The target is a TF-B3 domain-containing protein from Malvaceae: MGVPPLYSETNEIFSKDLSETDVGVRLSFPMKALKVFQFLEGENKMEFEAADGIGKRWIFGLSKRKARHPKPVLSSGWLAYVRAKGLQIKDRFVLYGDLDNLSTKKRFRVRAQRKVRRPIKLFGKEIHVEEVWVDVEELEGLKREVSRSIL

The starting design is a 91-residue minibinder: HFARELREIMREFESLLREIESSPSARRDSEMLYAIALIRAILRELRKIARGAEISLSPSEILAEGRSWFSELRRLYRRFLRRVRRRAASQ

The predicted pose of the binder on its target:
Amino acid sequence: MGVPPLYSETNEIFSKDLSETDVGVRLSFPMKALKVFQFLEGENKMEFEAADGIGKRWIFGLSKRKARHPKPVLSSGWLAYVRAKGLQIKDRFVLYGDLDNLSTKKRFRVRAQRKVRRPIKLFGKEIHVEEVWVDVEELEGLKREVSRSIL
Amino acid sequence: HFARELREIMREFESLLREIESSPSARRDSEMLYAIALIRAILRELRKIARGAEISLSPSEILAEGRSWFSELRRLYRRFLRRVRRRAASQ
């Protein structure tokens, strides 16, 4: 269990449930999130750095088209992130930003989450606990706590 | 007797749930999100039992399991509070 440096101090820019193309090729980037990034004049590509939930830094390439429909995507760095986190279709990707960055450049954080809905026995009955999003890095720890409680 | 003890356990779970849900930090914590879901599931089952749902467990077994779950969930919450304190101290 790691505590990211910006864990409690930033706003969510967006979250997205991953499609097959997102997992296999590139992340389709929401148009609404594009507003927090400033491309150099005439440029349609940039890089940004983000820290994950265990403190590892990732560099992502964000690109858009110069047309009426920019269709932004994360391409470089994205598949390496997918592989490192073991992301699957319908897992959730979350981008956070420090919208109040007064000291330096904007700081970003990313989280990779999976919906958990494992059955548990309550009072002699098998019950499906309500689905919740859990950081993929912490699935092992959470499973241990629940198993111990059952005993 | 059983009905009084059952209501007491349910009130304890409800109080813990309110405390966890009122914390913005808890709403961003994976263990606490699962704890919230689990407390809600436990309360649903206890409410059914309180309404007379048929169950193979004895009253003492129901109460013992309820208390065991509460103890574990409170332990998870205390662990969360330590994480919040450690994070604040590192800033």
């Amino acid at each position: 269990m790691g505590v990211p440096p910006l864990y409690s101090e930033t706003n969510e820019i967006f979250s997205k449930d991953l499609s097959e193309t997102d997992v296999g090729v590139r992340l389709s980037f929401p148009m609404k999130a594009l507003k927090v990034f400033q491309f150099l004049e005439g440029e349609n590509k940039m890089e940004f750095e983000a820290a994950d939930g265990i403190g590892k830094r990732w560099i992502f390439g964000l690109s858009k088209r110069k047309a009426r429909h920019p269709k932004p995507v994360l391409s470089s760095g994205w598949l390496a992130y997918v592989r490192a986190k073991g992301l699957q279709i319908k897992d959730r990707f979350v981008l956070y930003g420090d919208l109040d960055n007064l000291s330096t450049k904007k700081r970003f954080r990313v989280r990779a989450q999976r919906k958990v809905r494992r059955p548990i026995k309550l009072f002699g009955k098998e019950i499906h606990v309500e689905e919740v999003w859990v950081d993929v890095e912490e699935l092992e720890g959470l499973k241990r706590e629940v198993s111990r409680s059952i005993l | 007797h059983f009905a009084r003890e059952l209501r007491e356990i349910m009130r304890e779970f409800e109080s813990l749930l309110r405390e966890i849900e009122s914390s913005p930090s808890a709403r961003r914590d994976s263990e606490m999100l699962y704890a919230i879901a689990l407390i809600r599931a436990i309360l649903r089952e206890l409410r059914k039992i309180a309404r007379g749902a048929e169950i193979s467990l004895s009253p003492s077994e129901i109460l013992a399991e309820g208390r065991s779950w509460f103890s574990e969930l409170r332990r998870l919450y205390r662990r969360f509070l330590r994480r919040v304190r450690r994070r604040a101290a590192s800033q």

The site on the target includes a strand-and-loop stretch bearing Leu122, Phe123, Lys125, Ile127, Val129 and Val132, and a helix bearing Glu138, Leu142 and Glu145. All structures and outcomes here are computed, not measured, and come from assessing the interface of each predicted complex. Each variant is made from the best design so far, called the reference.

Against the starting design, Arg86His is predicted to leave binding about the same. Neither version of this helix 4 residue gives a reliable placement on the target, so there are no contacts to interpret, and the mutation is set aside.

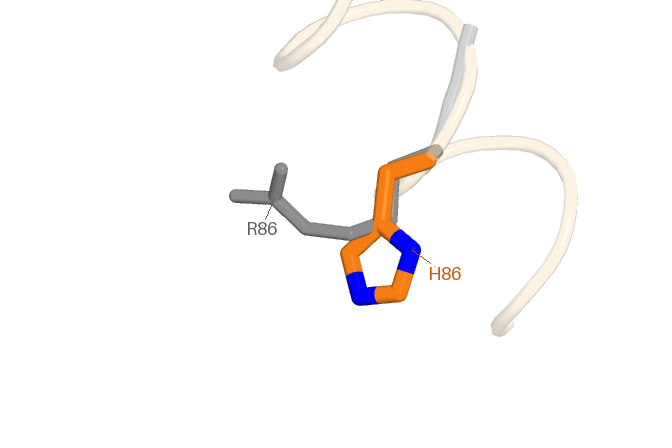
Arg86His, with the old binder laid onto the new pose, shows the old side chain in gray and the new in orange, with no target residue (blue in close-ups) near enough to draw. Throughout, dashed lines are the polar contacts of just the one model drawn; the text counts only contacts that most of the models share.

The Ile42Leu variant is predicted to engage the target about as strongly as the reference. Reshaping this hydrophobic side chain in helix 3 leaves the docking uncertain, and the starting design stays.

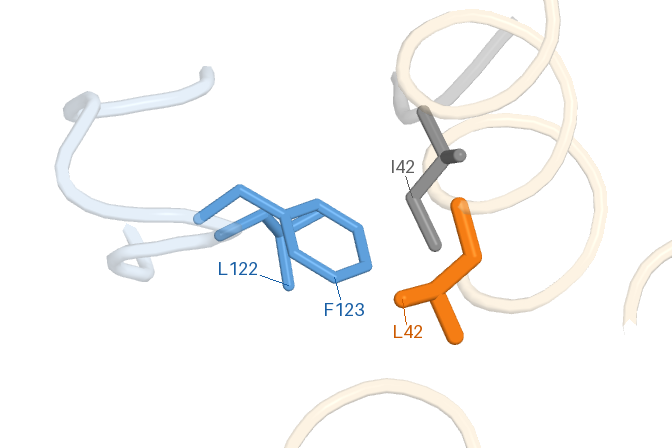
Ile42Leu with target Leu122 and Phe123.

Asp29Ser, compared with the reference, produces tighter predicted binding. The binder now takes a well-defined position, with its loop residue Ser29 just brushing target Glu138. Serine contributes little contact, so the likely benefit is the removal of a negative charge near an acidic part of the target. This variant becomes the reference.

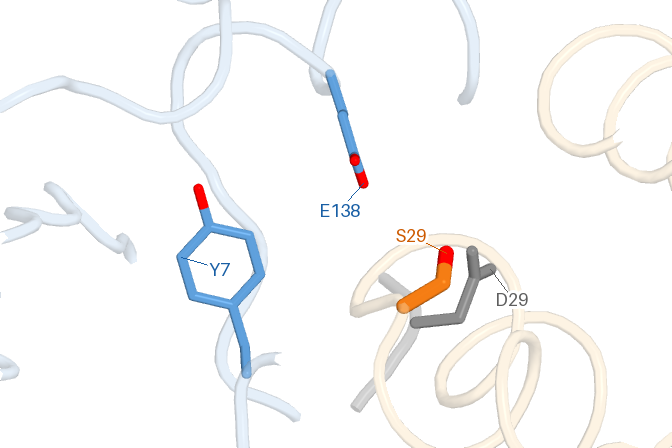
Asp29Ser with target Tyr7 and Glu138.

With Ser30Gly in the binder, predicted affinity holds. In helix 3, Ser30 rests against target Val134 and hydrogen-bonds to the backbone of Asp135, whereas glycine only grazes that strand. Binder Glu31 and Leu38 also lose contacts, while Trp69 gains one with target Ser149, perhaps compensating. Ser30 stays.

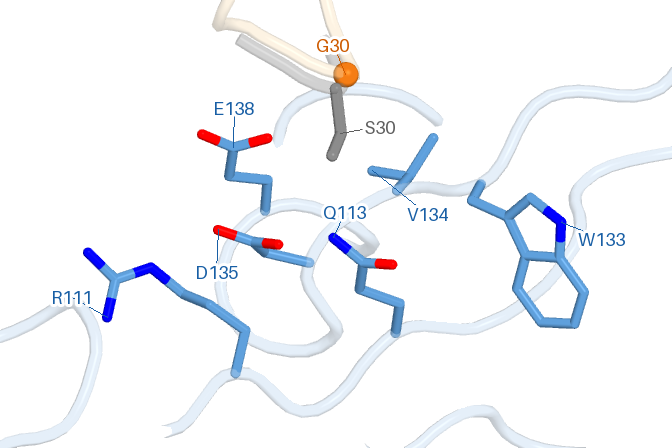
Ser30Gly with target residues including Trp133, Val134 and Asp135.

Against the reference, Ser68Ala with Trp69Ser is predicted to make a far poorer binder, with no reliable placement. In helix 4, Ser68 only skims target Ser149, but Trp69 lies against Leu122, Val146 and Ile150. Losing the large ring from this hydrophobic surface is the likelier cause, though the mutations are not separated. Neither is kept.

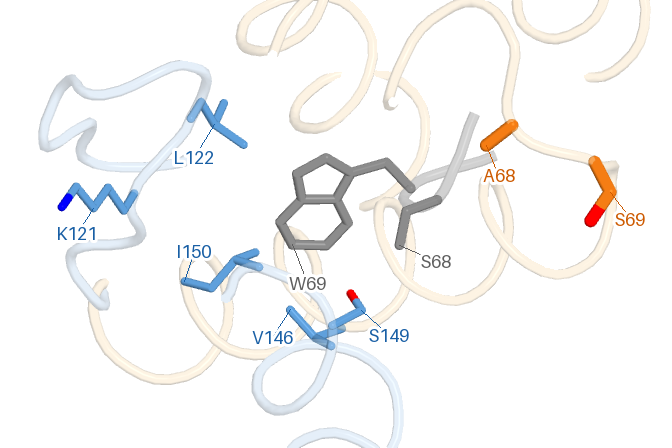
Ser68Ala and Trp69Ser, laid onto the earlier pose, with target residues including Leu122, Val146, Ser149 and Ile150.

The variant carrying Ile42Leu and Leu76Phe is predicted to bind about as strongly as the reference. Leu42 meets target Leu122 and Phe123 just as isoleucine does. In helix 4, Phe76 extends leucine's contact with target Glu145 to Leu142 and Val146, but the broader contact brings no evident benefit, and the reference stands.

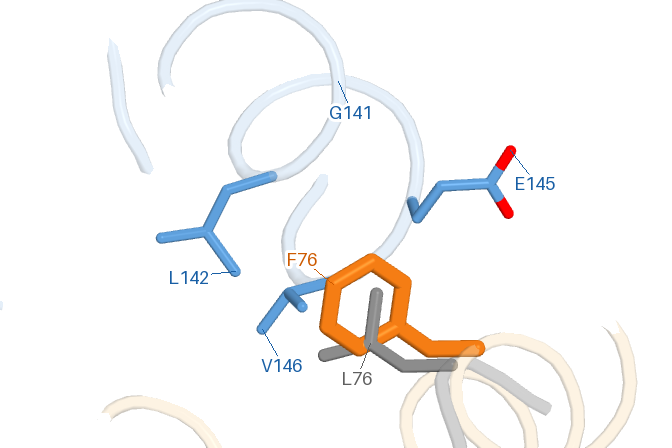
Leu76Phe with target Gly141, Leu142, Glu145 and Val146.

Leu76Met produces predicted binding roughly equivalent to the reference. Methionine reaches target Leu142 as well as Glu145, while binder Leu38 and Trp69 lose their packing against Val146. Position 76 seems to accept several large hydrophobic side chains, and leucine stays.

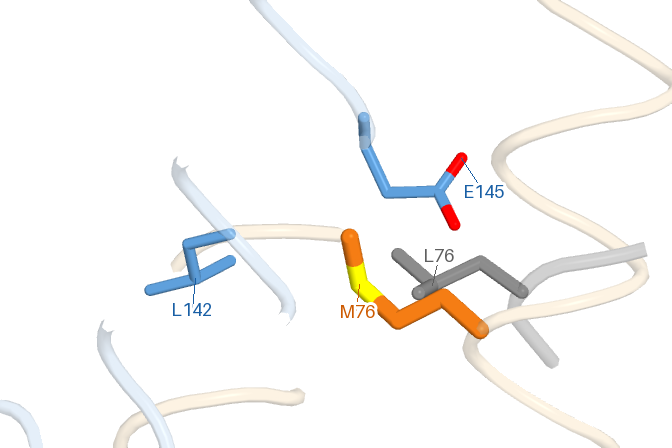
Leu76Met with target Leu142 and Glu145.

When Tyr34Ile goes into the binder, predicted affinity rises. The helix 3 tyrosine touches target Val116, Val129, Val132 and Leu142, and isoleucine retains only Val132, so local packing does not explain the gain. The binder shifts, however: Leu33 meets target Val132, Arg40 forms a salt bridge with Glu130, and Glu31 moves from beside Glu138 to beside Glu145. The benefit may come from this repositioning. Ile34 is carried forward.

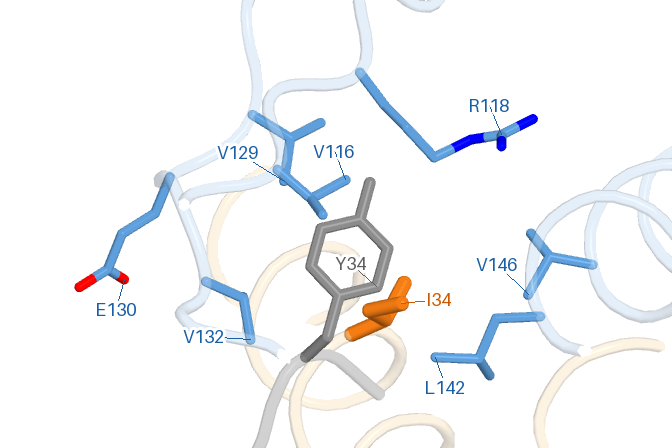
Tyr34Ile with target residues including Val116, Val129, Val132 and Leu142.

Against this new reference, Ile42Ser is predicted to make a poorer binder. Isoleucine sits against target Leu122 and Phe123, while the small, polar serine hardly reaches Leu122 and Ile127. The binder moves, gaining contacts nearby but losing those of Ser30 with target Val134 and Glu138. Reduced hydrophobic packing plausibly contributes to the decline, and the variant is dropped.

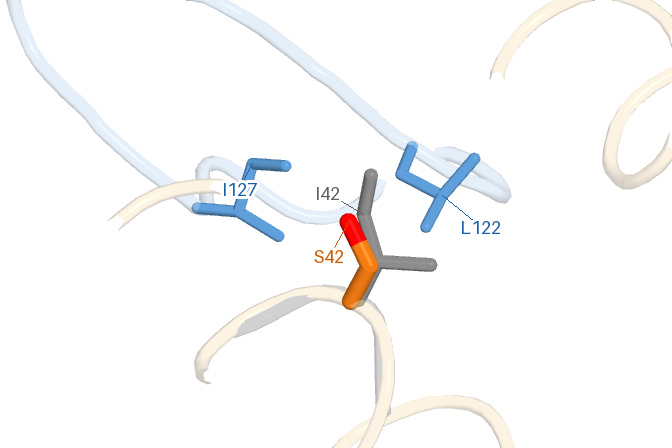
Ile42Ser, with the old binder laid onto the new pose, beside target Leu122 and Ile127.

The variant combining Leu33Ala and Ile42Ser is predicted to engage the target less strongly than the reference. Ala33 in helix 3 gives up leucine's contact with target Val132, and the other changes repeat those of Ile42Ser alone. The serine may therefore be enough to explain the loss. The reference is unchanged.

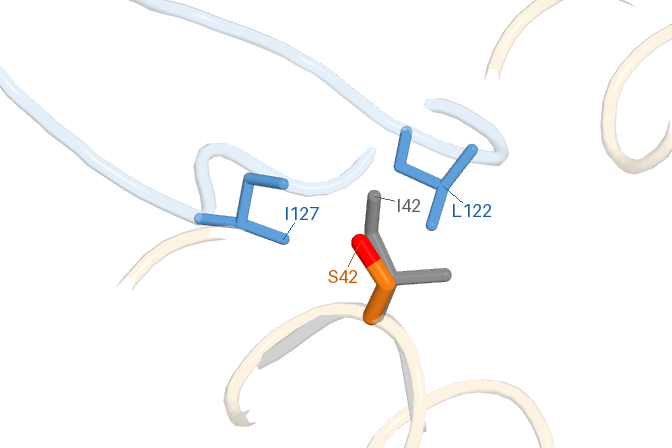
Ile42Ser in the paired variant, with the old binder laid onto the new pose, beside target Leu122 and Ile127.

Ala37Leu with Glu45Pro produces far looser predicted binding, and the docking becomes uncertain. In the reference, Ala37 lies against target Glu130, while Glu45 contacts Leu122, Phe123 and Ile127 and forms a salt bridge with Lys125. Proline removes that charge and may distort helix 3, which holds both positions, and leucine may crowd the target. Either could be responsible, and both are discarded.

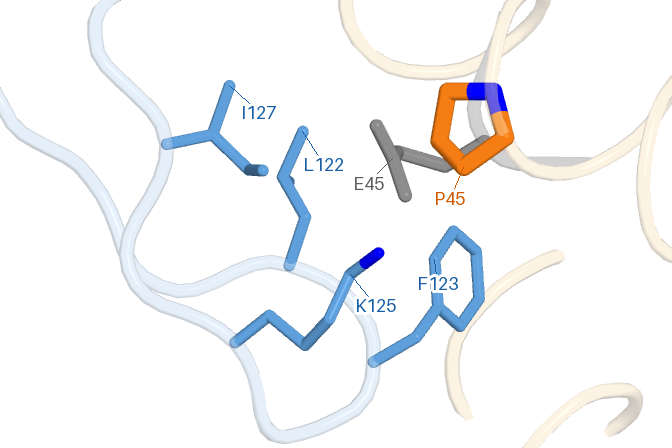
Glu45Pro, laid onto the earlier pose, with target Leu122, Phe123, Lys125 and Ile127.

With Glu65Gln in the binder, computed affinity stays about level. Both side chains reach from helix 4 to lie against target Phe123 and hydrogen-bond to its backbone, which suggests that this interaction needs no charge. Glu65 stays.

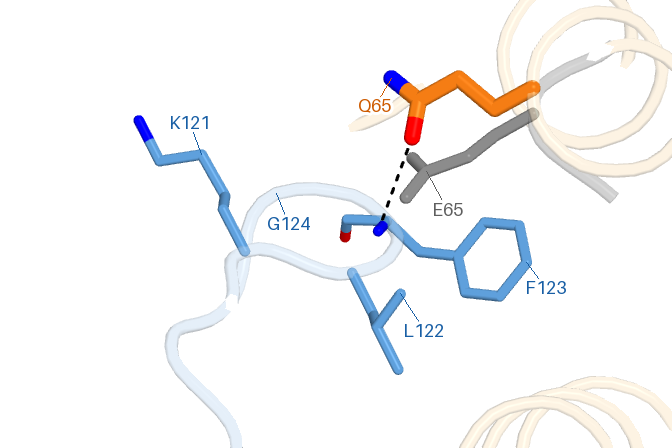
Glu65Gln with target Lys121, Leu122, Phe123 and Gly124.

Against the reference, Ala41Met with Leu57Trp is predicted to leave a much poorer binder, without a dependable binding mode. Ala41 in helix 3 lightly touches target Leu122, Ile127 and Val129, and the loop residue Leu57 leans on Phe123. Both replacements add bulk and may overfill the space around these target residues, though their separate effects are unknown. Neither is retained.

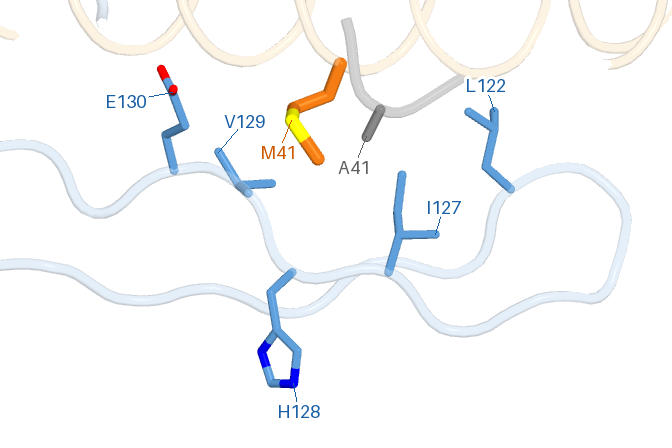
Ala41Met with target residues including Leu122, Ile127 and Val129.

The variant with Glu31Val and Ile42Ser is predicted to engage the target more strongly than the reference. In helix 3, Glu31 puts a negative charge near target Glu145, whereas valine packs against Leu142 and Glu145. Binder Ile34 and Leu38 gain hydrophobic contacts, and Arg44 hydrogen-bonds to the backbone of target His128. Ser42 scarcely meets Leu122 and is unfavorable alone in the same reference, so the credit goes to Val31, probably for replacing repulsion with packing. Both mutations are carried forward.

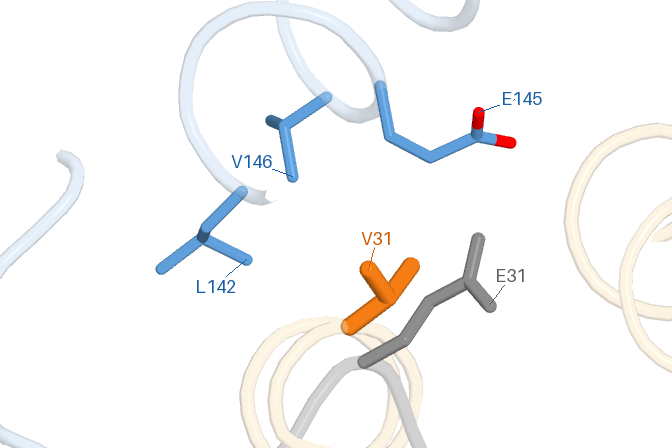
Glu31Val with target Leu142, Glu145 and Val146.

Ile34Arg with Leu76Asn produces much looser modelled binding than this reference, and no trustworthy placement. Ile34 sits against target Val132 and Leu142, a hydrophobic surface likely to suit a charged arginine poorly. Leu76 now only brushes target Glu145 and Ser149, but asparagine could also weaken the binder's helix. The cause is unresolved, and the pair is dropped.

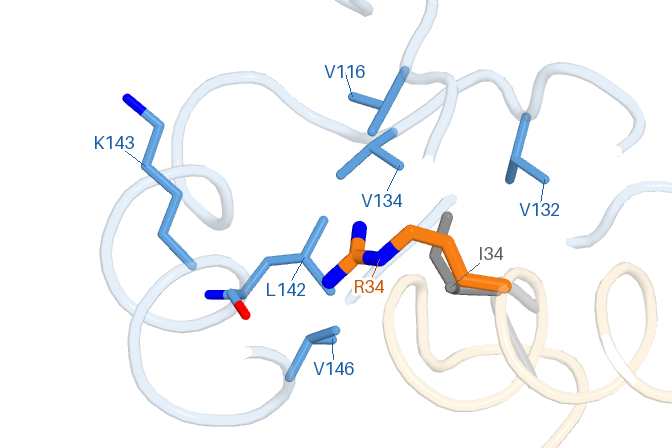
Ile34Arg, laid onto the earlier pose, with target residues including Val116, Val132 and Leu142.

When Ile34Tyr and Arg74Glu go into the binder, predicted affinity rises. The restored tyrosine keeps target Val132 and Leu142 and adds Val116, while position 74 in helix 4 has no persistent target contact before or after. The binder shifts, bringing Val31 against target Glu138, Ile55 against Phe123 and Glu65 against Arg148, while losses include the Arg40 salt bridge. Since isoleucine is favored in the earlier comparison, the preference at 34 may depend on its surroundings, or Glu74 may help indirectly. This variant becomes the reference.

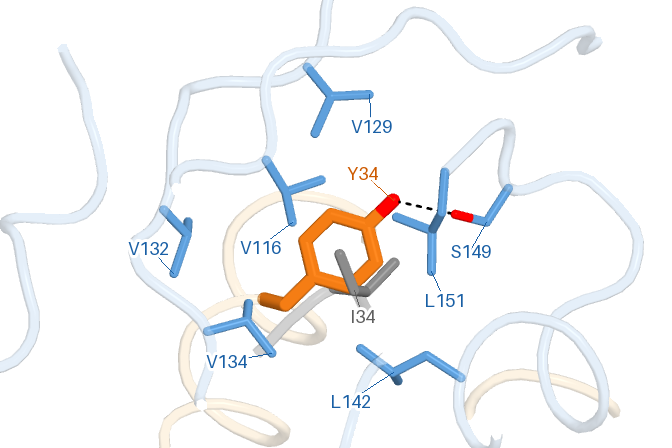
Ile34Tyr with target residues including Val116, Val132 and Leu142.

Against that reference, Glu45Val is predicted to make a far poorer binder, whose position is no longer well defined. Glutamate lies along target Phe123 and Ile127 and pairs with Lys125. Valine is shorter, uncharged and less suited to a helix, so lost reach, charge and helix stability could all contribute. Glu45 stays.

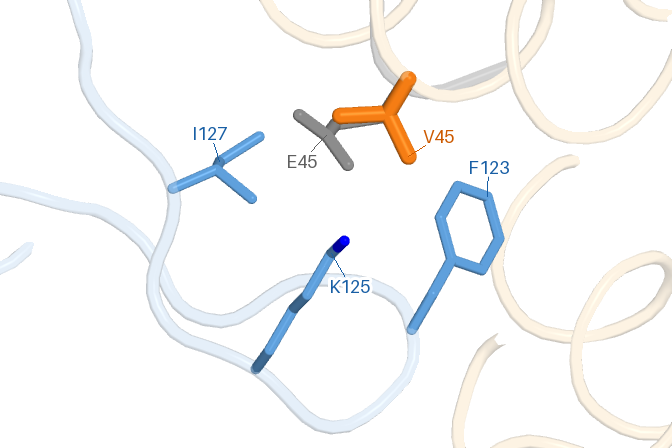
Glu45Val, laid onto the earlier pose, with target Phe123, Lys125 and Ile127.

The best design overall carries Asp29Ser, Glu31Val, Ile42Ser and Arg74Glu, with the original Tyr34 restored, and is predicted to bind far better than the start: HFARELREIMREFESLLREIESSPSARRSSVMLYAIALIRASLRELRKIARGAEISLSPSEILAEGRSWFSELERLYRRFLRRVRRRAASQ

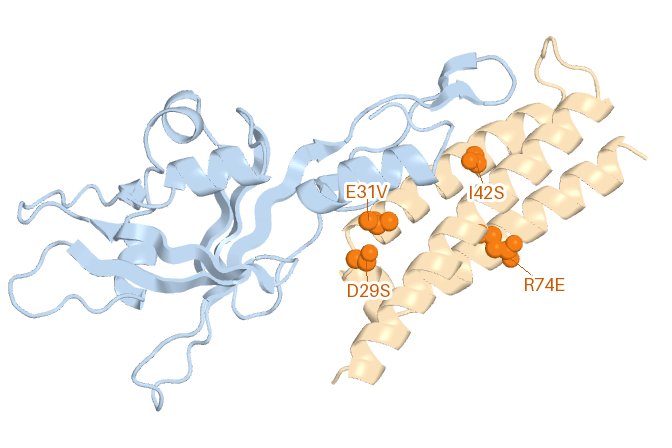
The final complex, with the target in pale blue, the binder in pale orange and side chains that differ from the start as orange spheres.

The predictions favor a binder that covers this target's hydrophobic surface with helices 3 and 4. Binder Leu46, Ile49, Ile55, Leu57 and Ile62 gather around target Phe123, Leu38 meets Ile120, Val129 and Val146, and the large ring of Trp69 spans Leu122 and Val146. Position 34 does well with tyrosine or isoleucine, depending on context, and position 76 accepts leucine, methionine or phenylalanine. Although the best design has Ser42, the isolated comparison favors isoleucine, and restoring it alongside Val31 is untested.

Among polar residues, the predictions most clearly favor Glu45, which combines packing with a salt bridge to target Lys125. Glutamate or glutamine at 65 can hydrogen-bond to the backbone of target Phe123, although in the best design Glu65 also pairs with target Arg148, as Arg79 does with Glu145. Near target Glu138 and Glu145, the favored residues are uncharged: serine at 29 and valine at 31.

The predictions argue against acidic residues at 29 and 31 and against valine at 45. On the weaker evidence of paired mutations, they also discourage shrinking Trp69, adding bulk at 37, 41 or 57, and placing proline at 45, arginine at 34 or asparagine at 76.